Reading the ScpB site through single and combined mutations of a three-helix minibinder

One tyrosine on a target helix meets more of this minibinder than any other target residue does, and nonpolar side chains gather around it. The target is the bacterial SMC-Scp complex subunit ScpB, from Bacillota, part of the machinery that helps organise and segregate chromosomes. Every structure and every verdict below is computed, from modelled interfaces and their scores; none is an experimental measurement.

Target, ScpB: MNKDYVINLINAMLYANGEPITLSRFLQILEMEKEDFFEIMNEHIENLKKSKSGVLIRRVEDAYQMCTNPLYFTTVRQLFEKKKTETLSRAAYETLAIIAYNKEATRAKIEAIRGNSDSPLKTLLERGLIIEAGRLEAPGRPVLYKPAEEFYRAFDVSALDELIPLDNFDEEPEEESSETNDNQQLSE
Starting minibinder, 65 residues: SKKESDAALRLAGLMYVMPEKAPNSPMAKEMYELALKEAEKIAKERGMTVEEVIKEGFKEYRKLL

Predicted starting complex, target first:
Amino acid sequence: MNKDYVINLINAMLYANGEPITLSRFLQILEMEKEDFFEIMNEHIENLKKSKSGVLIRRVEDAYQMCTNPLYFTTVRQLFEKKKTETLSRAAYETLAIIAYNKEATRAKIEAIRGNSDSPLKTLLERGLIIEAGRLEAPGRPVLYKPAEEFYRAFDVSALDELIPLDNFDEEPEEESSETNDNQQLSE
Amino acid sequence: SKKESDAALRLAGLMYVMPEKAPNSPMAKEMYELALKEAEKIAKERGMTVEEVIKEGFKEYRKLL
Repeated sequence: MNKDYVINLINAMLYANGEPITLSRFLQILEMEKEDFFEIMNEHIENLKKSKSGVLIRRVEDAYQMCTNPLYFTTVRQLFEKKKTETLSRAAYETLAIIAYNKEATRAKIEAIRGNSDSPLKTLLERGLIIEAGRLEAPGRPVLYKPAEEFYRAFDVSALDELIPLDNFDEEPEEESSETNDNQQLSE
Repeated sequence: SKKESDAALRLAGLMYVMPEKAPNSPMAKEMYELALKEAEKIAKERGMTVEEVIKEGFKEYRKLL
């Protein structure tokens, strides 16, 4: 197969699949030697970067994934704004950020930081981005809010510590915050 | 008001720095862009750079913890 034909197949396969394709699956389907595939794929990846292509290909371990070039994110994301009912308001994003950074928060805590949060909290609950996580042991036993499963999926993280900036010990919250972030920062 | 202005500063800082580890998340990028837009507004109002607004905002937010 000539090089341009292989490049077009790679693009078509990645586009059609939508998920990463392993090296071994590429070699099997294309019936190529590993060294020949690497030569063509690596050159293609570099050319996409140099040309500021709308799409890039990245390698994660032994798989390849097509993704949009971040240079064009502002425009590309407009395609999805109508697919969801609406984007979150600034007030909703502010409320979500407070809850996520603090790991859990009462309405009173949120309102002390940003002001009235009735509508933002309702929206975040309806979208599944936060949940009621019990009640604080304090007078009035106010509801505690915390991020929910849709938050972790939407931000593509498995733990809140992955979102906390560099030097954050949030007064020693539980297990996940310091170990993961510290290890990532040190390895760089 | 001053209270609202200081809150806007803190929240612009928080919303800018928090999503930096989720660079490909559409929701994180929306949060970041809203933060940037608000930071640009504050920068004009206070005679600061956007970078100064972000740093001061996040620093001030952390004082609430």

That tyrosine is the target's Tyr93. The binder's Met15, Met27, Met31 and Leu34 pack against it, and Glu30 adds a hydrogen bond. A second patch, around the target's Tyr101 and Ile113, receives the binder's Leu14, Phe58 and Tyr61. Charge frames these surfaces: binder Glu30 pairs with target Arg77, and binder Glu38 with target Arg90. The starting binder is the first current lead.

The design Lys29Phe + Phe58Tyr deteriorates badly against the current lead by the score. On helix 2, Lys29 has no steady partner, while Phe29 packs on target Val76, Arg77 and Phe80. On helix 3, Phe58 packs on Tyr101, but Tyr58 only sits near Tyr101, Pro165, Leu166 and Asp170. The pose shifts, and Met27 loses Leu88. Tyrosine's extra polar group may be unwelcome among mostly nonpolar neighbours, though the two mutations cannot be separated. The lead stays.

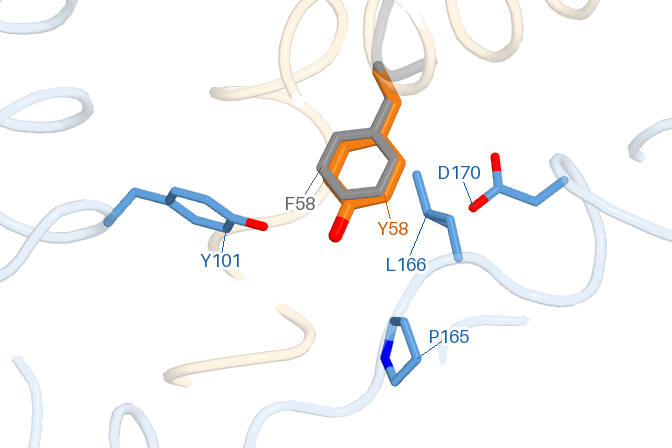
Phe58Tyr with the old binder laid onto the new pose: old side chain gray, new one orange, and target residues Tyr101, Pro165, Leu166 and Asp170 blue. In every panel, a dashed line is a polar contact in that particular model; the description keeps to bonds found in a majority of the models.

Met27Phe + Tyr61Trp + Leu65Asn gives a modelled interface far inferior to the lead's. In the lead, Met27 packs on Leu88, Tyr93, Leu129, Ala154 and Phe155, Tyr61 packs on Tyr101 and Ile113 with a hydrogen bond to Asn102, and Leu65 packs on Tyr101. The new design has no trustworthy predicted placement, so its contacts cannot be read. Two larger, stiffer aromatic rings in packed positions may be the difficulty. The lead is unchanged.

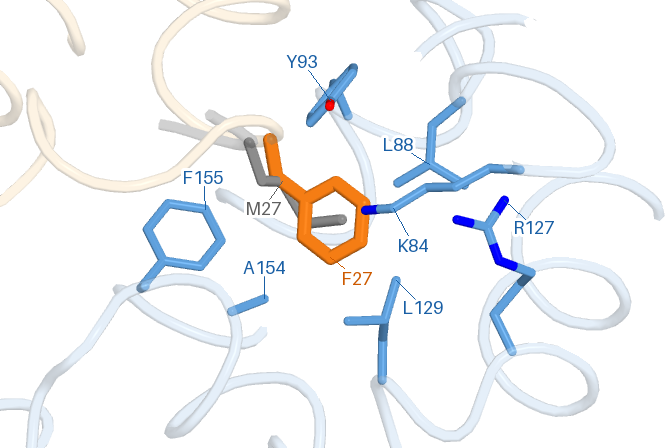
Met27Phe, the variant laid onto the earlier design's pose, near target residues Leu88, Tyr93, Arg127, Leu129, Ala154 and Phe155.

With Leu11Met + Met27Glu, the modelled interface again deteriorates by a wide margin. Leu11, on helix 1, packs on Glu94, Ile98 and Arg114; Met11 holds none of them steadily in the shifted pose. Glu27 forms a salt bridge with Arg127 and its backbone hydrogen-bonds to Tyr93, but the packing Met27 had is gone, and Met15 loses Tyr93 and Glu94. The new charge pairing probably does not repay so much lost nonpolar contact. This design is set aside.

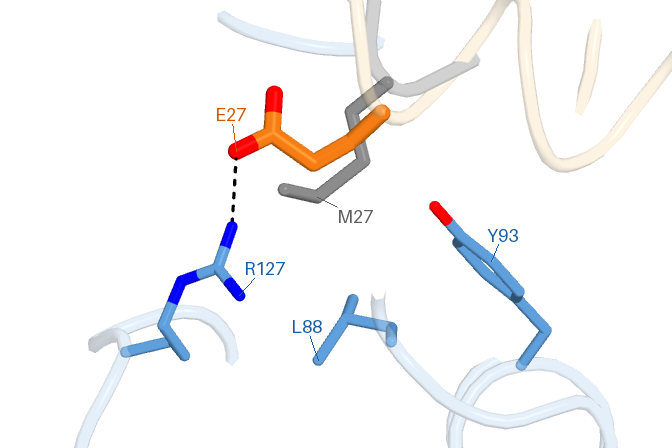
Met27Glu, with the old binder laid onto the new pose, beside target residues Leu88, Tyr93 and Arg127.

Leu11Met + Leu65Asn is superior to the lead by the score, and both mutations are carried forward. Here Met11 keeps Leu11's packing on Glu94, Ile98 and Arg114. Asn65, near the binder's C-terminus, still packs on Tyr101 and adds a hydrogen bond to Asn102, while its backbone bonds to Lys109. Elsewhere, Arg10's side chain reaches the backbone of Ile113 and Val17 packs on Phe169, while Pro26 loses Phe73. A polar side chain plausibly suits Asn102 better than leucine does, but neither mutation is isolated.

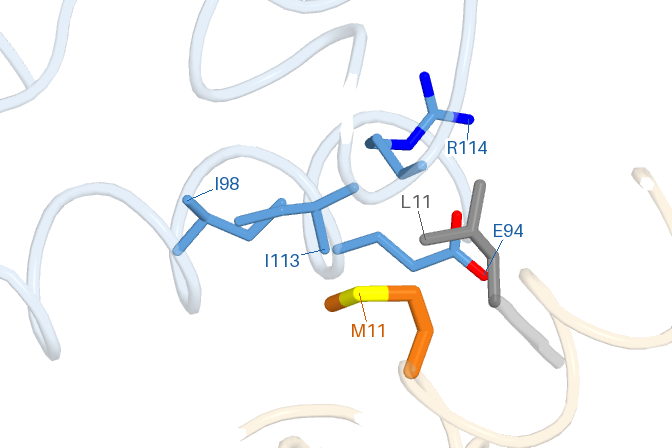
Leu11Met near target residues Glu94, Ile98, Ile113 and Arg114.

For Lys21Arg + Ser25Gly, the modelled interface improves on the new lead, and this design takes its place. Lys21, on helix 1, packs on Glu162; Arg21 instead hydrogen-bonds through its side chain to Glu162's backbone. In the loop before helix 2, Ser25 gives up its hydrogen bond to Ala154's backbone and its packing on Phe155, and Gly25 lies only loosely near both. Met27's backbone now bonds to Ala154's backbone, while Arg62 loses its salt bridge with Asp170. Arginine's greater hydrogen-bonding capacity may help at 21; the glycine's share is unknown.

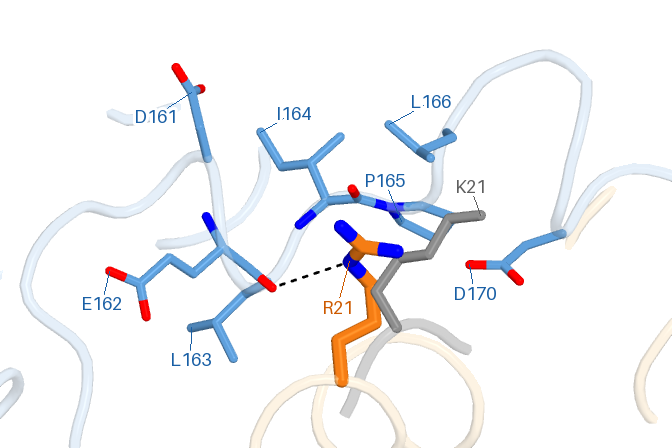
Lys21Arg near target residues Asp161, Glu162, Leu163, Ile164, Pro165, Leu166 and Asp170.

Ala7Lys + Met27Glu leaves the modelled interface far inferior to the lead's. Ala7, on helix 1, lies loosely near Ile113 and Arg114, and Met27 has its broad packing plus the backbone bond to Ala154. No reliable pose emerges for the new pair, so what Lys7 and Glu27 touch is unknown. A lysine close to Arg114 would put like charges together, which is one possible reason. The lead stands.

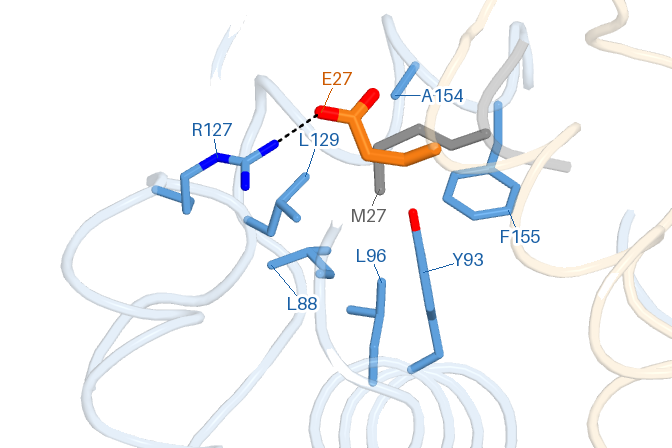
Met27Glu near target residues Leu88, Tyr93, Leu96, Arg127, Leu129, Ala154 and Phe155.

Asn24His + Ala28Gln scores far below the lead, another large deterioration. Asn24, in the loop, sits near Asp156 without firm contact, and Ala28, on helix 2, packs its small side chain on Phe155. The prediction does not settle on a pose for the variant. Glutamine is larger and polar, so it may fit poorly against Phe155, but the histidine could also matter. Neither mutation is kept.

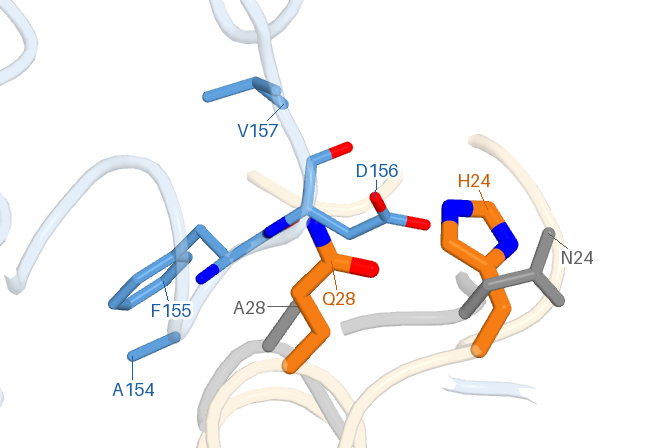
Asn24His and Ala28Gln, the variant laid onto the earlier design's pose, near target residues Ala154, Phe155, Asp156 and Val157.

Met11Phe + Met27Leu is much inferior by the score. Phe11 packs on Arg90 and Glu94 but loses Ile98 and Arg114, and nearby Leu14 also loses Ile98. Leu27 keeps Tyr93, Leu129, Ala154, Phe155 and the backbone bond, missing only Leu88. Lys29 gains Phe73 and Arg62 regains its salt bridge with Asp170, yet the total falls. The bulkier, stiffer ring at 11 may fit this helix surface less well than flexible methionine. The lead remains.

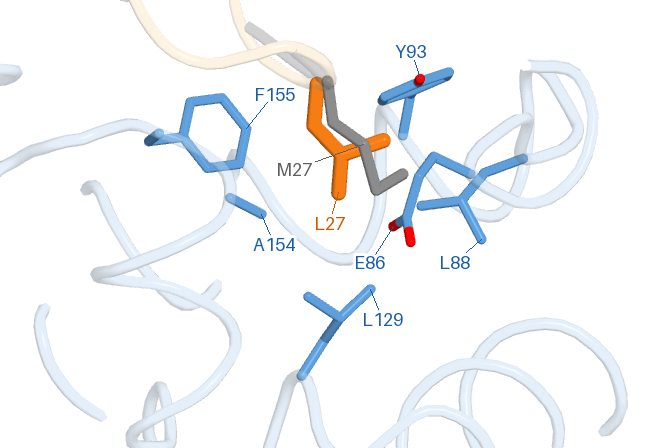
Met27Leu, with the old binder laid onto the new pose, near target residues Glu86, Leu88, Tyr93, Leu129, Ala154 and Phe155.

With Lys55Arg + Tyr61Arg, the modelled interface deteriorates sharply. Lys55 lies only loosely near Glu172, whereas Tyr61 packs on Tyr101 and Ile113 and bonds to Asn102. The variant's pose is too uncertain to interpret. A charged side chain is probably a poor replacement for an aromatic one packed on Tyr101 and Ile113. The lead is retained.

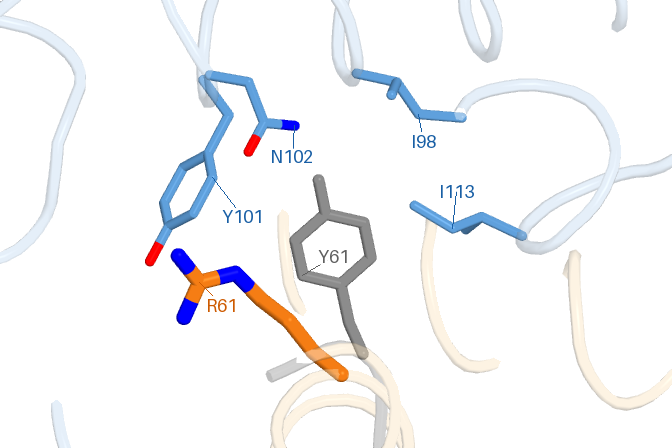
Tyr61Arg, the variant laid onto the earlier design's pose, near target residues Ile98, Tyr101, Asn102 and Ile113.

Arg10Lys + Glu38Lys is far inferior to the lead by the score. Lys10 loses the side-chain hydrogen bond to Ile113's backbone. At the end of helix 2, Glu38 pairs with Arg90, while Lys38 still packs there but brings like charge against it. Leu34 gains contact with Arg90, but Asn65 loses Tyr101. Replacing attraction with repulsion at Arg90 is a likely contributor, alongside the change at 10. Both mutations are dropped.

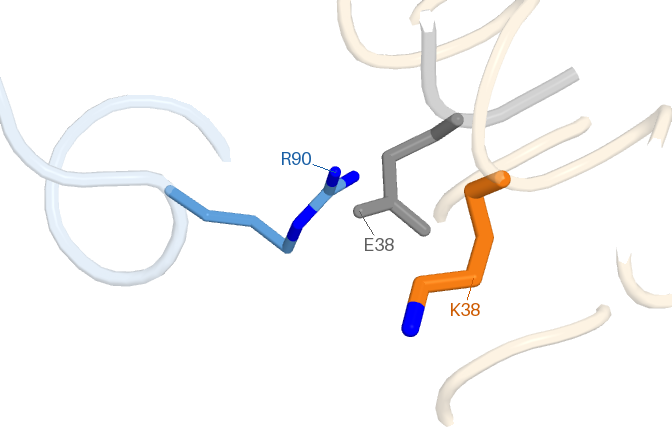
Glu38Lys beside target residue Arg90.

Leu14Ala + Arg21Lys also brings a large deterioration in the modelled interface. Leu14, on helix 1, packs on Ala97, Ile98 and Tyr101, and Arg21 holds Glu162's backbone. The variant yields no dependable pose. Alanine leaves much less nonpolar surface to cover that patch, which may weaken the predicted binding; the return to lysine at 21 may add to the loss. The lead does not change.

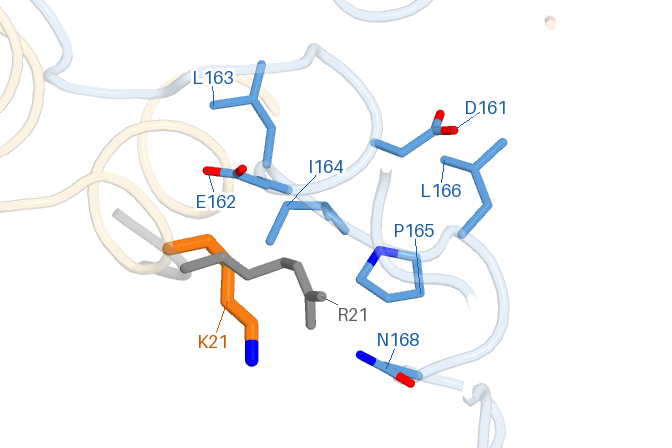
Arg21Lys near target residues Asp161, Glu162, Leu163, Ile164, Pro165, Leu166 and Asn168.

Pro19Ala + Met27Glu + Tyr61Phe improves the modelled interface, and all three mutations enter the current lead. Residue 19 has no steady target contact before or after. Glu27 now bonds to Tyr93 and forms a salt bridge with Arg127 while still packing on Tyr93, Ala154 and Phe155 and keeping its backbone bond to Ala154; it gives up Leu88 and Leu129. Phe61 keeps Tyr101 and Ile113 without the bond to Asn102. Pro23 gains Cys67, Lys29 gains Phe73, and Glu30 exchanges its bond to Tyr93 for a salt bridge with Arg77. Opposite charge at Arg127, with much of the packing preserved, may explain why Glu27 is tolerated here, but the credit belongs to the combination.

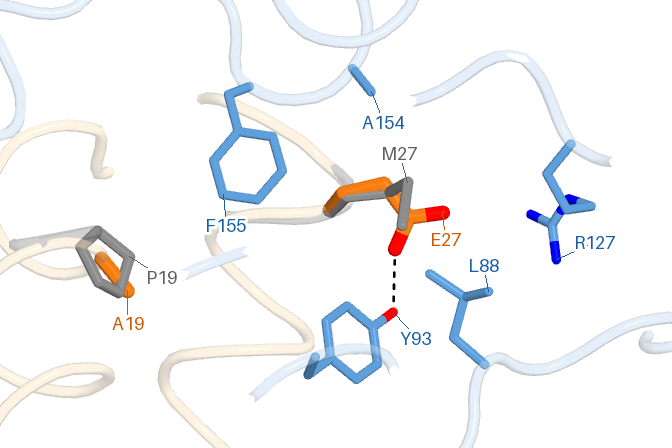
Met27Glu and Pro19Ala, with the old binder laid onto the new pose, near target residues Leu88, Tyr93, Arg127, Ala154 and Phe155.

Val17Ile + Pro23Trp is inferior by the score, a plain loss rather than a large one. Ile17 packs on Pro165 and Phe169 just as Val17 does. Trp23 has no steady contact, whereas Pro23 packs on Cys67, and Lys29, Tyr32 and Leu34 lose Phe73, Pro70 and Arg90 respectively. The large tryptophan may simply not fit where the smaller proline does. The lead holds.

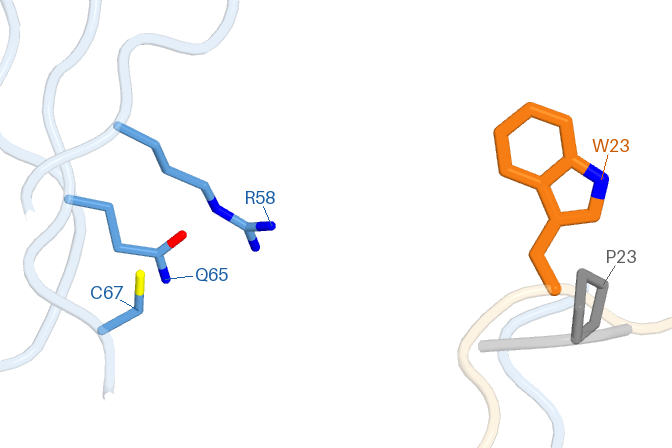
Pro23Trp near target residues Arg58, Gln65 and Cys67.

Gly25Pro + Glu33Pro makes the modelled interface deteriorate heavily. Pro25 lies loosely near Phe80, away from Gly25's neighbours. On helix 2, Glu33's salt bridge with Arg77 is replaced by Pro33 packing on Phe73. The pose moves, and Pro23 loses Cys67, Pro26 loses Ala154 and Glu27 loses its bond to Tyr93. Proline tends to disrupt a helix, a likely problem at 33, though the change at 25 comes with it. Neither is carried forward.

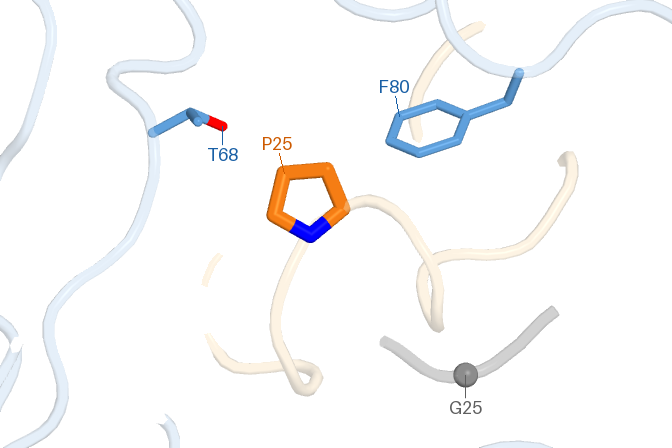
Gly25Pro, with the old binder laid onto the new pose, near target residues Thr68 and Phe80.

Met11Tyr + Arg21His is far inferior to the lead by the score. Met11 packs on Glu94, Ile98 and Arg114; Arg21 bonds to Glu162's backbone and packs along Glu162, Leu163, Ile164 and Pro165. The variant has no pose firm enough to read. Histidine is shorter than arginine and may not span that stretch, while the tyrosine may be too bulky at 11. The lead is kept.

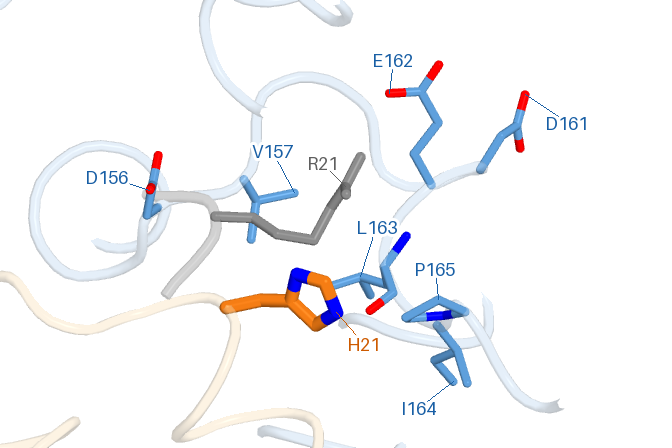
Arg21His near target residues Asp156, Val157, Asp161, Glu162, Leu163, Ile164 and Pro165.

The best design overall is therefore the one that added Pro19Ala + Met27Glu + Tyr61Phe to Leu11Met, Leu65Asn, Lys21Arg and Ser25Gly. It is far superior to the starting binder by the score, and its interface is predicted with confidence.

Best design: SKKESDAALRMAGLMYVMAERAPNGPEAKEMYELALKEAEKIAKERGMTVEEVIKEGFKEFRKLN

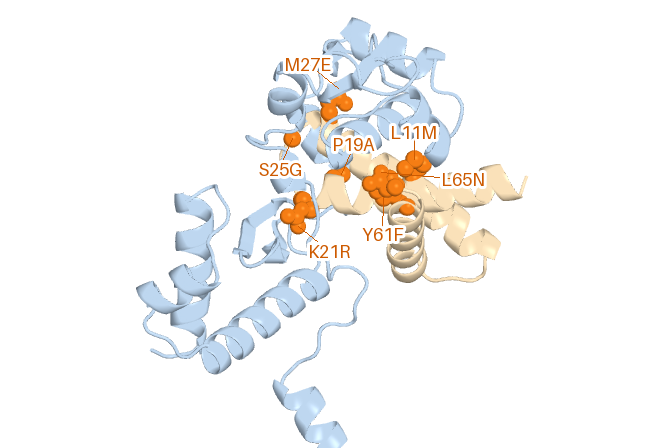
The whole final complex, with the target pale blue, the binder pale orange, and the side chains that differ from the start shown as orange spheres.

What this target wants, as far as the predictions favor anything, is a nonpolar core with well-placed charges around it. Binder positions 14, 15, 18 and 31 carry nonpolar side chains along the helix bearing Tyr93, Ala97 and Tyr101, and shortening 14 to alanine appears only in a losing pair. Position 11 favors flexible methionine; phenylalanine and tyrosine there both occur in poor designs. Positions 58 and 61 favor phenylalanine, against Tyr101 and its neighbours; the tryptophan and arginine trials at 61 both fail, always with other mutations present.

Around that core, acidic side chains at 30, 33 and 38 suit Arg77 and Arg90, and lysine at 38 is best avoided. Arginine at 21 is favored along Glu162 to Pro165 over lysine or histidine, and asparagine at 65 can serve Asn102. Position 27 depends on context: glutamate appears in two losing designs and one winning one, where it meets Arg127 without abandoning Phe155. Keep 28 small, keep proline out of helix 2 at 33, and avoid tryptophan at 23. Most of these mutations were made in company, so each preference is a lead to test singly, not a settled rule.